Reading the interface of a minibinder for a bacterial DUF5615 protein

An arginine stands out on one helix of the target, a bacterial DUF5615 domain-containing protein, where it faces both acidic and basic side chains of the binder. The rest of the site combines a small hydrophobic patch with acidic residues spread over helix, loop and strand. The binder is a 94-residue miniprotein that meets this surface with two helices. Every structure and binding outcome here is computed, and none has been measured.

Target sequence: MKFLLDQNLPVRLIDAITAFDHEVEHVRLMGLATAGDREIWALAASRGAVVVSKDKDFLLLAQLSASGQPLVHLNLGNCSNDELYAIVRRDWTSVVARLTDGAAIVEVRP

Starting binder: SGGGEEGEEEEEEEDLEKLAKRTPLHKKFMKLVREAKAALKGIMPESETERILNKYRRKREKAFKKDDDKLFKKAIKKFKKKVKRLKKIRKKAQ

The two are predicted to dock like this:
Amino acid sequence: MKFLLDQNLPVRLIDAITAFDHEVEHVRLMGLATAGDREIWALAASRGAVVVSKDKDFLLLAQLSASGQPLVHLNLGNCSNDELYAIVRRDWTSVVARLTDGAAIVEVRP
Amino acid sequence: SGGGEEGEEEEEEEDLEKLAKRTPLHKKFMKLVREAKAALKGIMPESETERILNKYRRKREKAFKKDDDKLFKKAIKKFKKKVKRLKKIRKKAQ
Repeated sequence: MKFLLDQNLPVRLIDAITAFDHEVEHVRLMGLATAGDREIWALAASRGAVVVSKDKDFLLLAQLSASGQPLVHLNLGNCSNDELYAIVRRDWTSVVARLTDGAAIVEVRP
Repeated sequence: SGGGEEGEEEEEEEDLEKLAKRTPLHKKFMKLVREAKAALKGIMPESETERILNKYRRKREKAFKKDDDKLFKKAIKKFKKKVKRLKKIRKKAQ
């Protein structure tokens, strides 16, 4: 499975998700640090990637998507990068299972 | 975080450069995982295939923990040799 991380996530999250044998890209590594939500959404669709973001604006894009482009929404509030990595390690097997079962939106909470 | 805002920005810039160089290594490793699984499909139980792959996954994790891409490249080289041997086993089993 492929994931695309938005500009607001730490780039080291790539390593945490790669530990589950998934391909992961980060918009800042693609030279797209200033890309808007619609551009990121379209890029993910063209690459067959699941968007990963804390930003609620992607929820609307996921709900309106005719292609069924899925979203992982990180609804975590304030957390450190280390807390983020721990939550990803805790939940990512379940996140992938829900995406594989056809969920359009998977929400991750603290 | 050990520094002020300037120290955090420098650390993130170093992470960007390091992760950009690591990205092709991730792609190589994942290709080898897919090739190994394909070579062993139908020859052994999936649990035994995972046991073989876990040896190389642990080498990858050790390299990440030490932040050492030379170890990662070494793990990939060893894994590539293993996958070559697995492909020979599959040809003989067909």

At the start, the binder's first helix lays Leu16 and Leu19 over the target's Val11, Ile14 and Leu29, then runs past target Asp15 toward Asp21 and Glu23. Its second helix offers Arg57 and Arg60 to target Asp21, while binder Asp15 and Asp67 pair with that prominent arginine, target Arg12. Each mutant is compared with the current lead, the best design up to that point.

Is M30L, which replaces a first-helix methionine resting against target Asp21, better, worse or the same as the starting design? It is predicted to bind far better and becomes the current lead. Leu30 touches both Asp21 and Glu23 of the target, and binder Arg60 now lies against target Ala19 and hydrogen-bonds to its backbone. The branched, less flexible leucine may seat both helices more snugly.

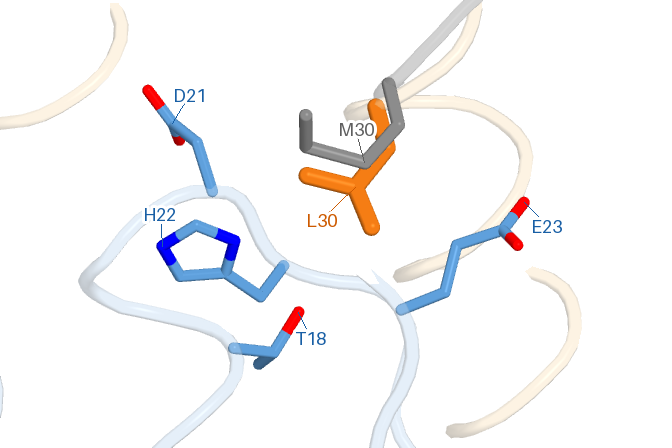
M30L beside target Thr18, Asp21, His22 and Glu23, with the old side chain gray, the new one orange and target residues blue. In every panel, a dashed line is a polar contact in that particular model; the text follows the consensus of the predictions, so the two can differ.

Could L16V, which shortens a first-helix leucine touching target Val11, Arg28 and Leu29, boost affinity? Yes, predicted binding improves, and the edit is carried forward. Val16 keeps the same partners, and binder Glu12 gains a hydrogen bond to the backbone of target Val11. A smaller hydrophobic group perhaps lets this end of the helix settle closer.

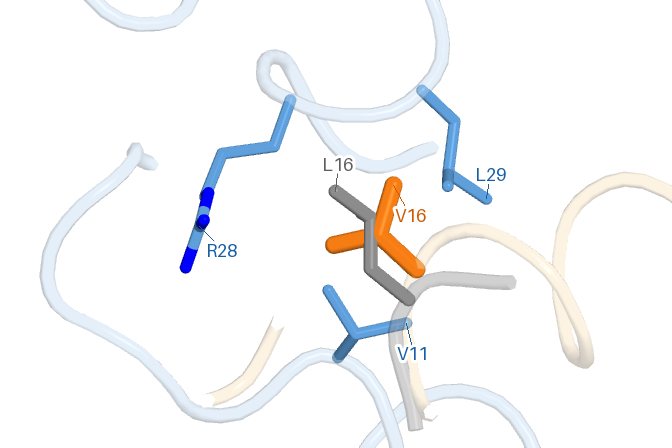
L16V with target Val11, Arg28 and Leu29.

Should H26K be a priority to make, given that this first-helix histidine hydrogen-bonds to target Asp15 and lies against both it and Thr18? No, modelled binding falls sharply, and His26 stays. Lys26 forms a salt bridge with target Asp15 and touches Ile14, but leaves Thr18. Binder Leu19 also loses target Ile14, and binder Val33 loses target Asp21. A charge pair apparently cannot replace the fit of the compact ring.

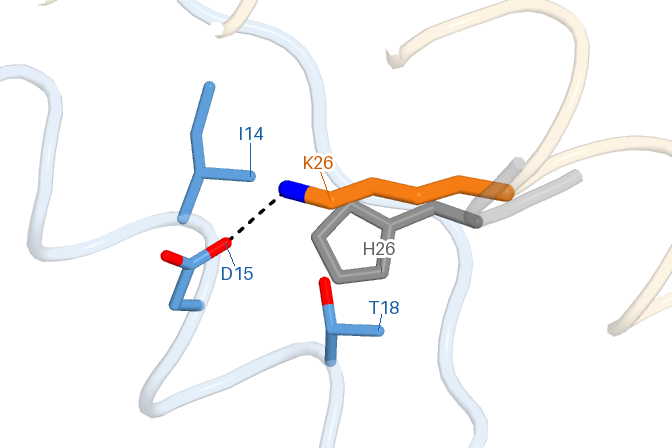
H26K with target Ile14, Asp15 and Thr18.

Is R57I, which replaces the second-helix arginine that forms a salt bridge with target Asp21, worse than the current lead? Yes, it is predicted to be far worse and is set aside. The mutant cannot be placed reliably on the target, so there are no new contacts to read. A likely cause is that isoleucine has neither the charge nor the reach to pair with the aspartate.

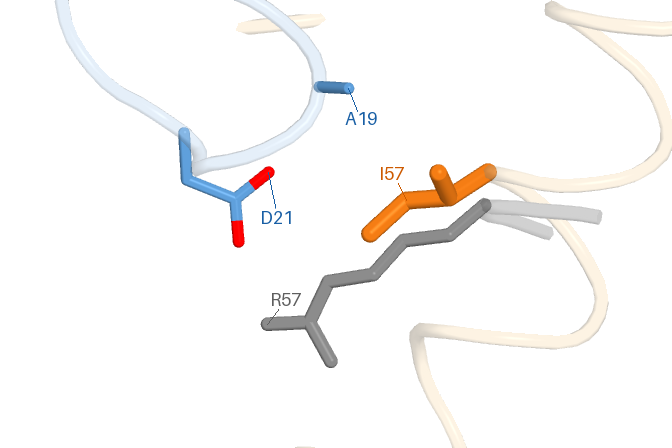
R57I laid onto the earlier design's pose, with target Ala19 and Asp21.

If the only difference were S1E, at the binder's first residue, which has no lasting contact with the target, would binding stay the same? Yes, it is expected to stay about level, and the edit is not kept. Glu1 finds no partner either, as one might expect at the tip of a glycine-rich tail.

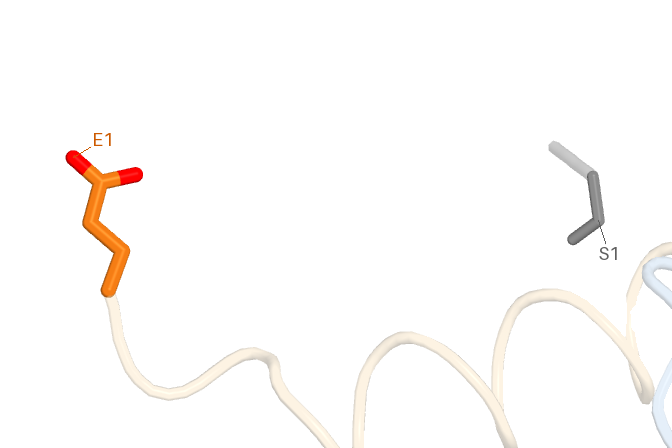
S1E with the old binder laid onto the new pose and no target residue near enough to draw.

How does L19M, at a first-helix leucine lying on target Val11 and Ile14, compare with the current lead? Predicted binding is about the same, so Leu19 remains. Met19 keeps those partners and also reaches target Arg12 and Asp15. However, binder Glu12 loses its hydrogen bond to the target backbone, and binder Val33 parts from target Asp21. The gains and losses may cancel.

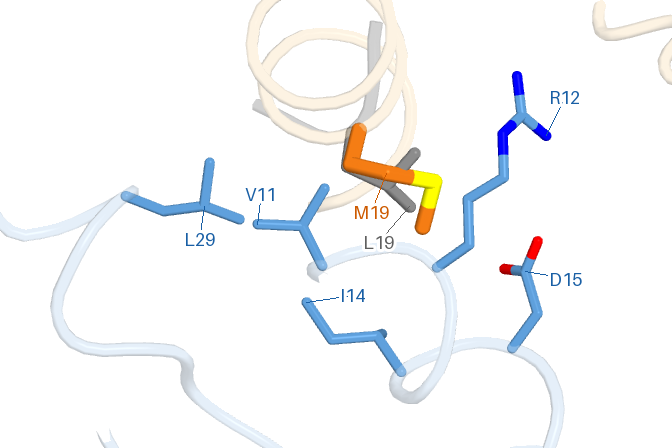
L19M with target Val11, Arg12, Ile14, Asp15 and Leu29.

Could S1R, which puts a positive charge in place of the unengaged terminal serine, strengthen binding? No, computed binding stays roughly level, and the current lead stands. Arg1 makes no persistent contact with the target, and the position seems indifferent to either charge.

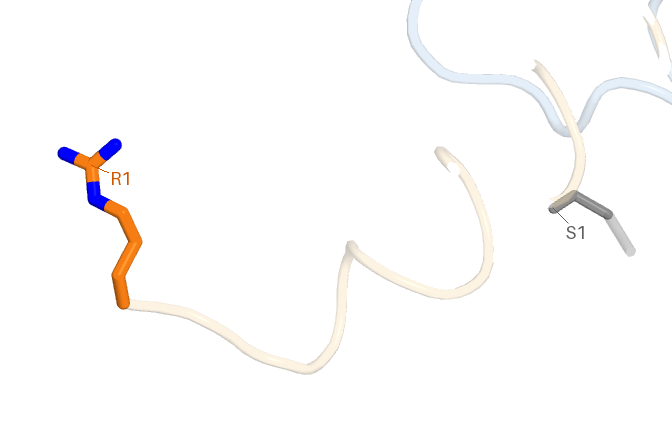
S1R with the old binder laid onto the new pose and no target residue within drawing range.

Does R22M deserve priority, when it removes a first-helix arginine that pairs with target Asp15 but sits near the like-charged target Arg12? Not particularly, since predicted binding hardly moves, and Arg22 stays. Met22 has no stable partner. Binder His26 loses its hold on target Asp15, and binder Val33 leaves target Asp21. Meanwhile binder Asp15, Leu19 and Thr23 gain contact with target Val11, Arg12 and Ile14, respectively. Less repulsion and new packing may offset the lost attractions.

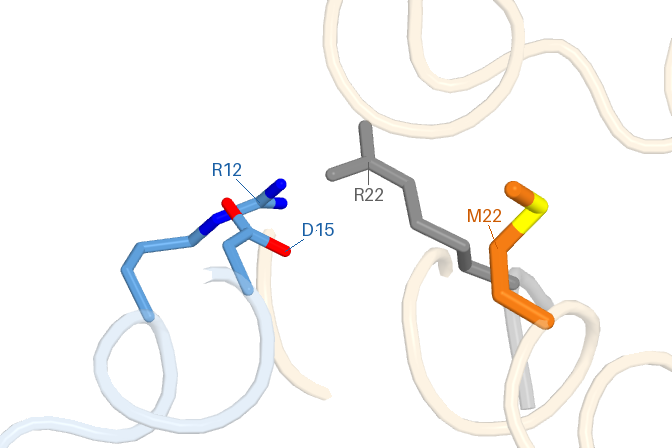
R22M with target Arg12 and Asp15.

Is binding weaker with D15H, which replaces the first-helix aspartate that lies against target Arg12 and forms a salt bridge with it? Yes, it is modelled as much weaker, and the edit is dropped. His15 still touches the arginine, but without the salt bridge, and binder His26 loses target Asp15. Contacts appear farther along, including binder Lys27 with target Glu25, yet they seem a poor exchange for a negative charge beside Arg12.

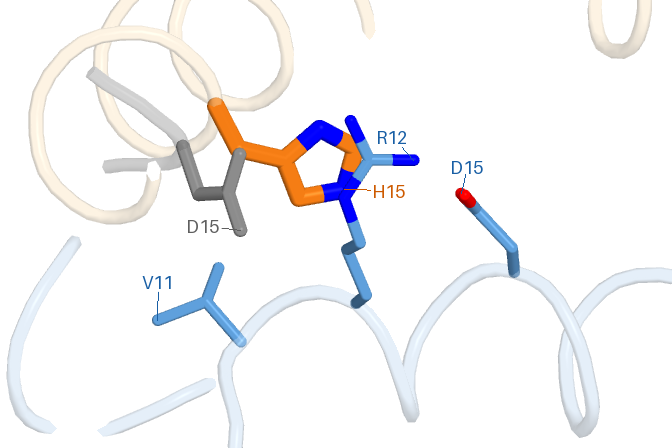
The binder's D15H edit with target Val11, Arg12 and Asp15.

Would binding hold steady if G2Y alone were made, putting an aromatic ring on a tail position that has no regular contact with the target? Yes, the prediction is about the same, and Gly2 is retained. Tyr2 does not settle on the target either, which probably explains why its bulk matters so little.

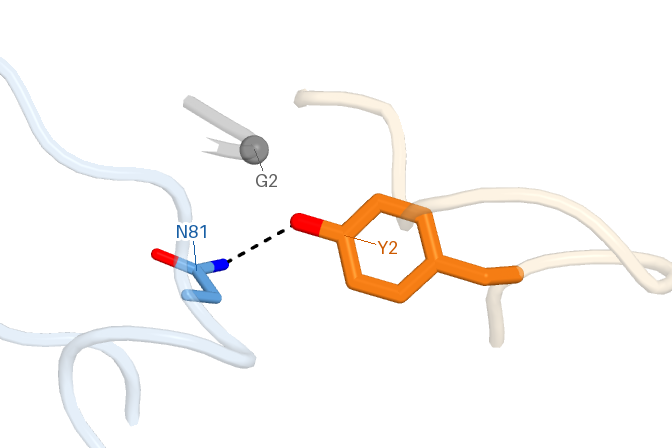
G2Y with target Asn81, the old binder laid onto the new pose.

Binder Glu12, in the first helix, touches target Pro10, hydrogen-bonds to the backbone of Val11 and forms a salt bridge with Arg28. Is E12L better, worse or the same? It is predicted to be worse and is not adopted. Leu12 holds none of these contacts. Hydrophobic residues lie nearby, but it appears to be the carboxylate that ties this position to the target.

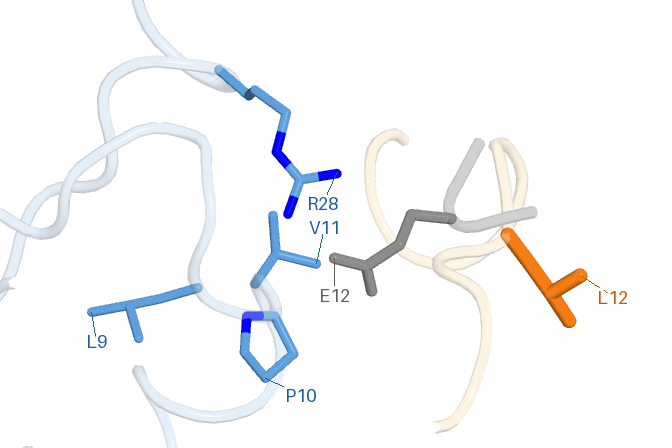
E12L with target Leu9, Pro10, Val11 and Arg28.

Could V33H, which swaps a first-helix valine touching target Asp21 for a larger, polar ring, raise affinity? No, predicted binding drops steeply, and Val33 stays. No dependable bound arrangement emerges, so contacts cannot explain the result. One possibility is that histidine crowds the target loop carrying Asp21.

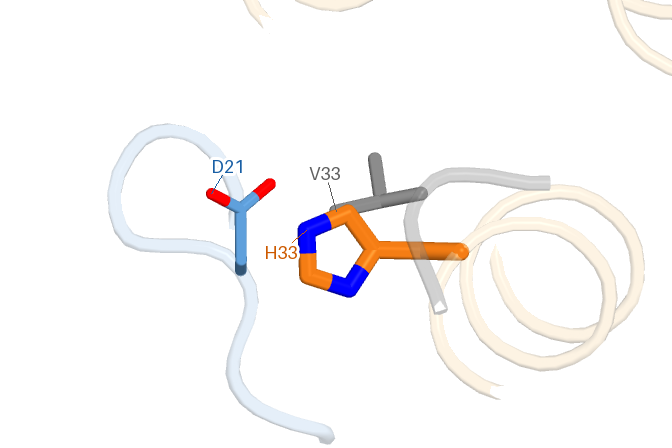
V33H with target Asp21.

Should F64V, which trims a second-helix phenylalanine resting on target Asp15 and Thr18, be high on the list to make? Yes, computed binding rises, and this mutant becomes the current lead. Val64 touches only target Asp15, but the surroundings adjust. Binder Arg22 now presses against that aspartate, while binder His26 stops doing so and keeps its hydrogen bond. Binder Lys27 pairs with target Glu25, and binder Glu61 meets target Ala19. Removing the ring may give the helices room to fit better.

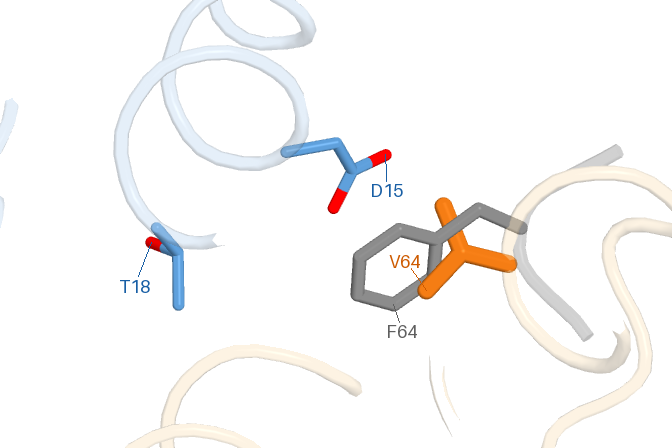
F64V with target Asp15 and Thr18.

Is L19Q, which puts a polar amide where binder leucine covers target Val11 and Ile14, worse than the current lead? Yes, it is expected to bind less well, and Leu19 is kept. Gln19 retains both partners, adds target Leu29 and hydrogen-bonds to target Asp15. Elsewhere, binder Val16 loses target Leu29, and binder Arg22 no longer presses on target Asp15. Since methionine is tolerated here, the cost may lie in burying a polar group on a hydrophobic patch.

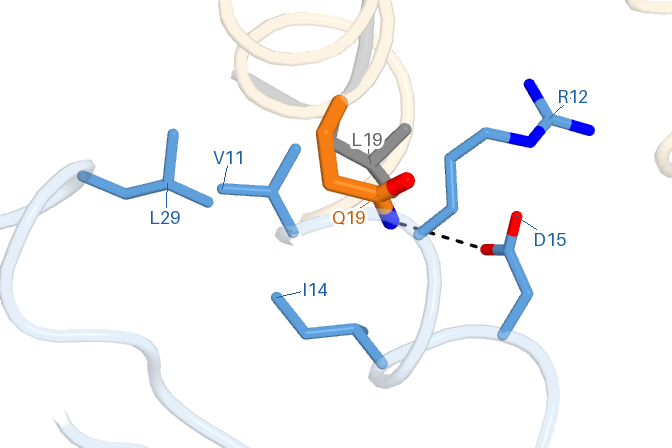
L19Q with target Val11, Arg12, Ile14, Asp15 and Leu29.

If L30N were the sole change, exchanging the leucine against target Asp21 and Glu23 for a polar residue of similar shape, would binding be unchanged? No, it is predicted to fall a long way, so Leu30 stays. Asn30 keeps target Asp21 and hydrogen-bonds to the backbone of His22, but loses Glu23, and binder Glu61 leaves target Ala19. Of the residues tried here, only leucine lies against Glu23, suggesting that its nonpolar fit is worth more than an added hydrogen bond.

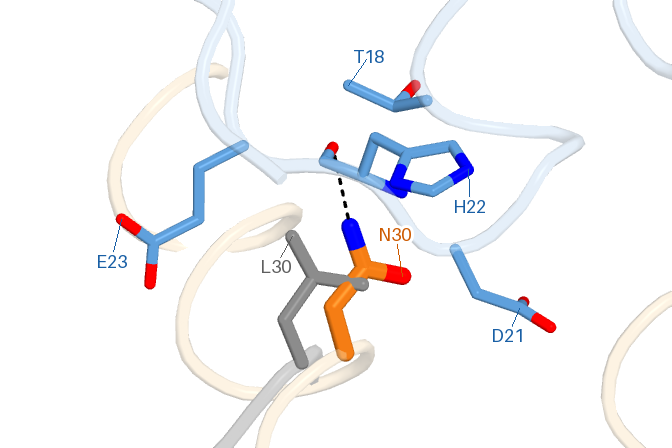
L30N with target Thr18, Asp21, His22 and Glu23.

Where does K27E stand against the current lead, given that it reverses the charge of a first-helix lysine paired with target Glu25? Modelled binding is about the same, and the edit is not carried forward. Glu27 has no lasting target contact. The lost salt bridge is probably exposed to water and worth little, and the glutamate may simply turn away.

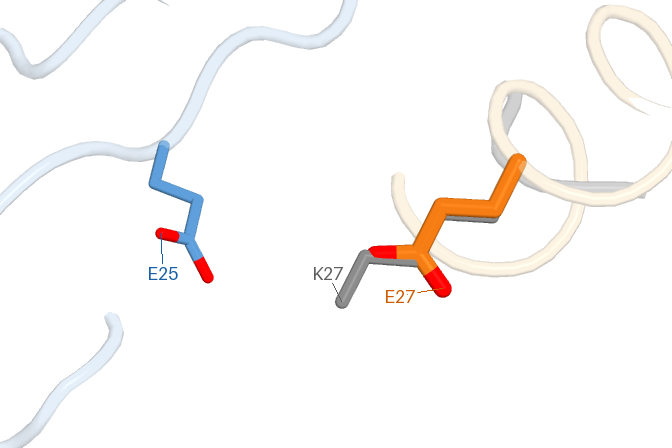
K27E with target Glu25.

Could R57I boost affinity now that the current lead carries Val64, with binder Arg57 still paired to target Asp21? No, predicted binding is again far worse, and the arginine stays. Ile57 does not engage the target. Binder Arg60 also loses a hydrogen bond to the backbone of target Thr18, and binder Arg22 stops pressing on target Asp15. The Arg57 salt bridge therefore seems to help position the wider interface.

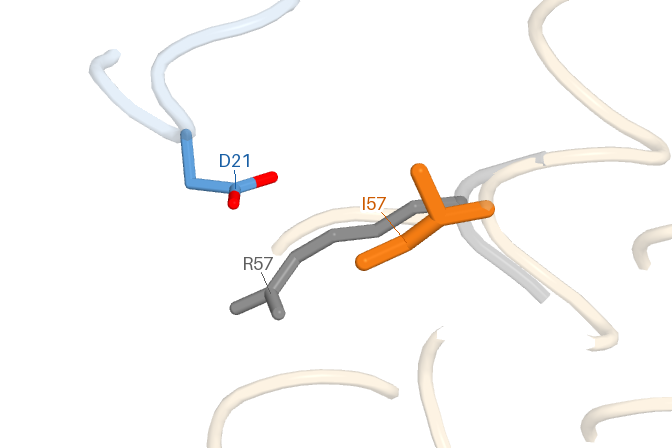
R57I with target Asp21.

The best design overall combines M30L, L16V and F64V. It is predicted to bind far better than the start, and its interface is modelled with confidence.

Final binder: SGGGEEGEEEEEEEDVEKLAKRTPLHKKFLKLVREAKAALKGIMPESETERILNKYRRKREKAVKKDDDKLFKKAIKKFKKKVKRLKKIRKKAQ

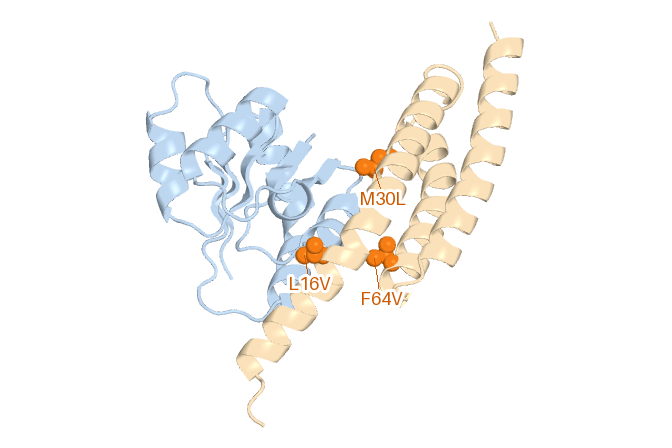
The whole final complex, with the target pale blue, the binder pale orange and side chains that differ from the start as orange spheres.

For this target, the predictions favor matching charges at both ends of the site. That means an acidic binder residue at position 12 for target Arg28 and the Val11 backbone, another at position 15 for target Arg12, and an arginine at position 57 for target Asp21. Between them, they favor binder His26 over lysine against target Asp15 and Thr18. Binder Arg34, Arg60 and Asp67 also form salt bridges, although no mutant tests their worth.

The predictions also favor modestly sized nonpolar side chains on the binder: valine at 16 and leucine or methionine at 19 on the target's hydrophobic patch, leucine at 30 against target Asp21 and Glu23, and valine at 33 and 64. They argue against polar amides at 19 and 30, histidine at 33, phenylalanine at 64, and giving up the charges at 12, 15 or 57. Binder positions 1, 2, 22 and 27 tolerate the edits tried, so a visible salt bridge is not always an important one, and an added contact does not by itself mean better predicted binding.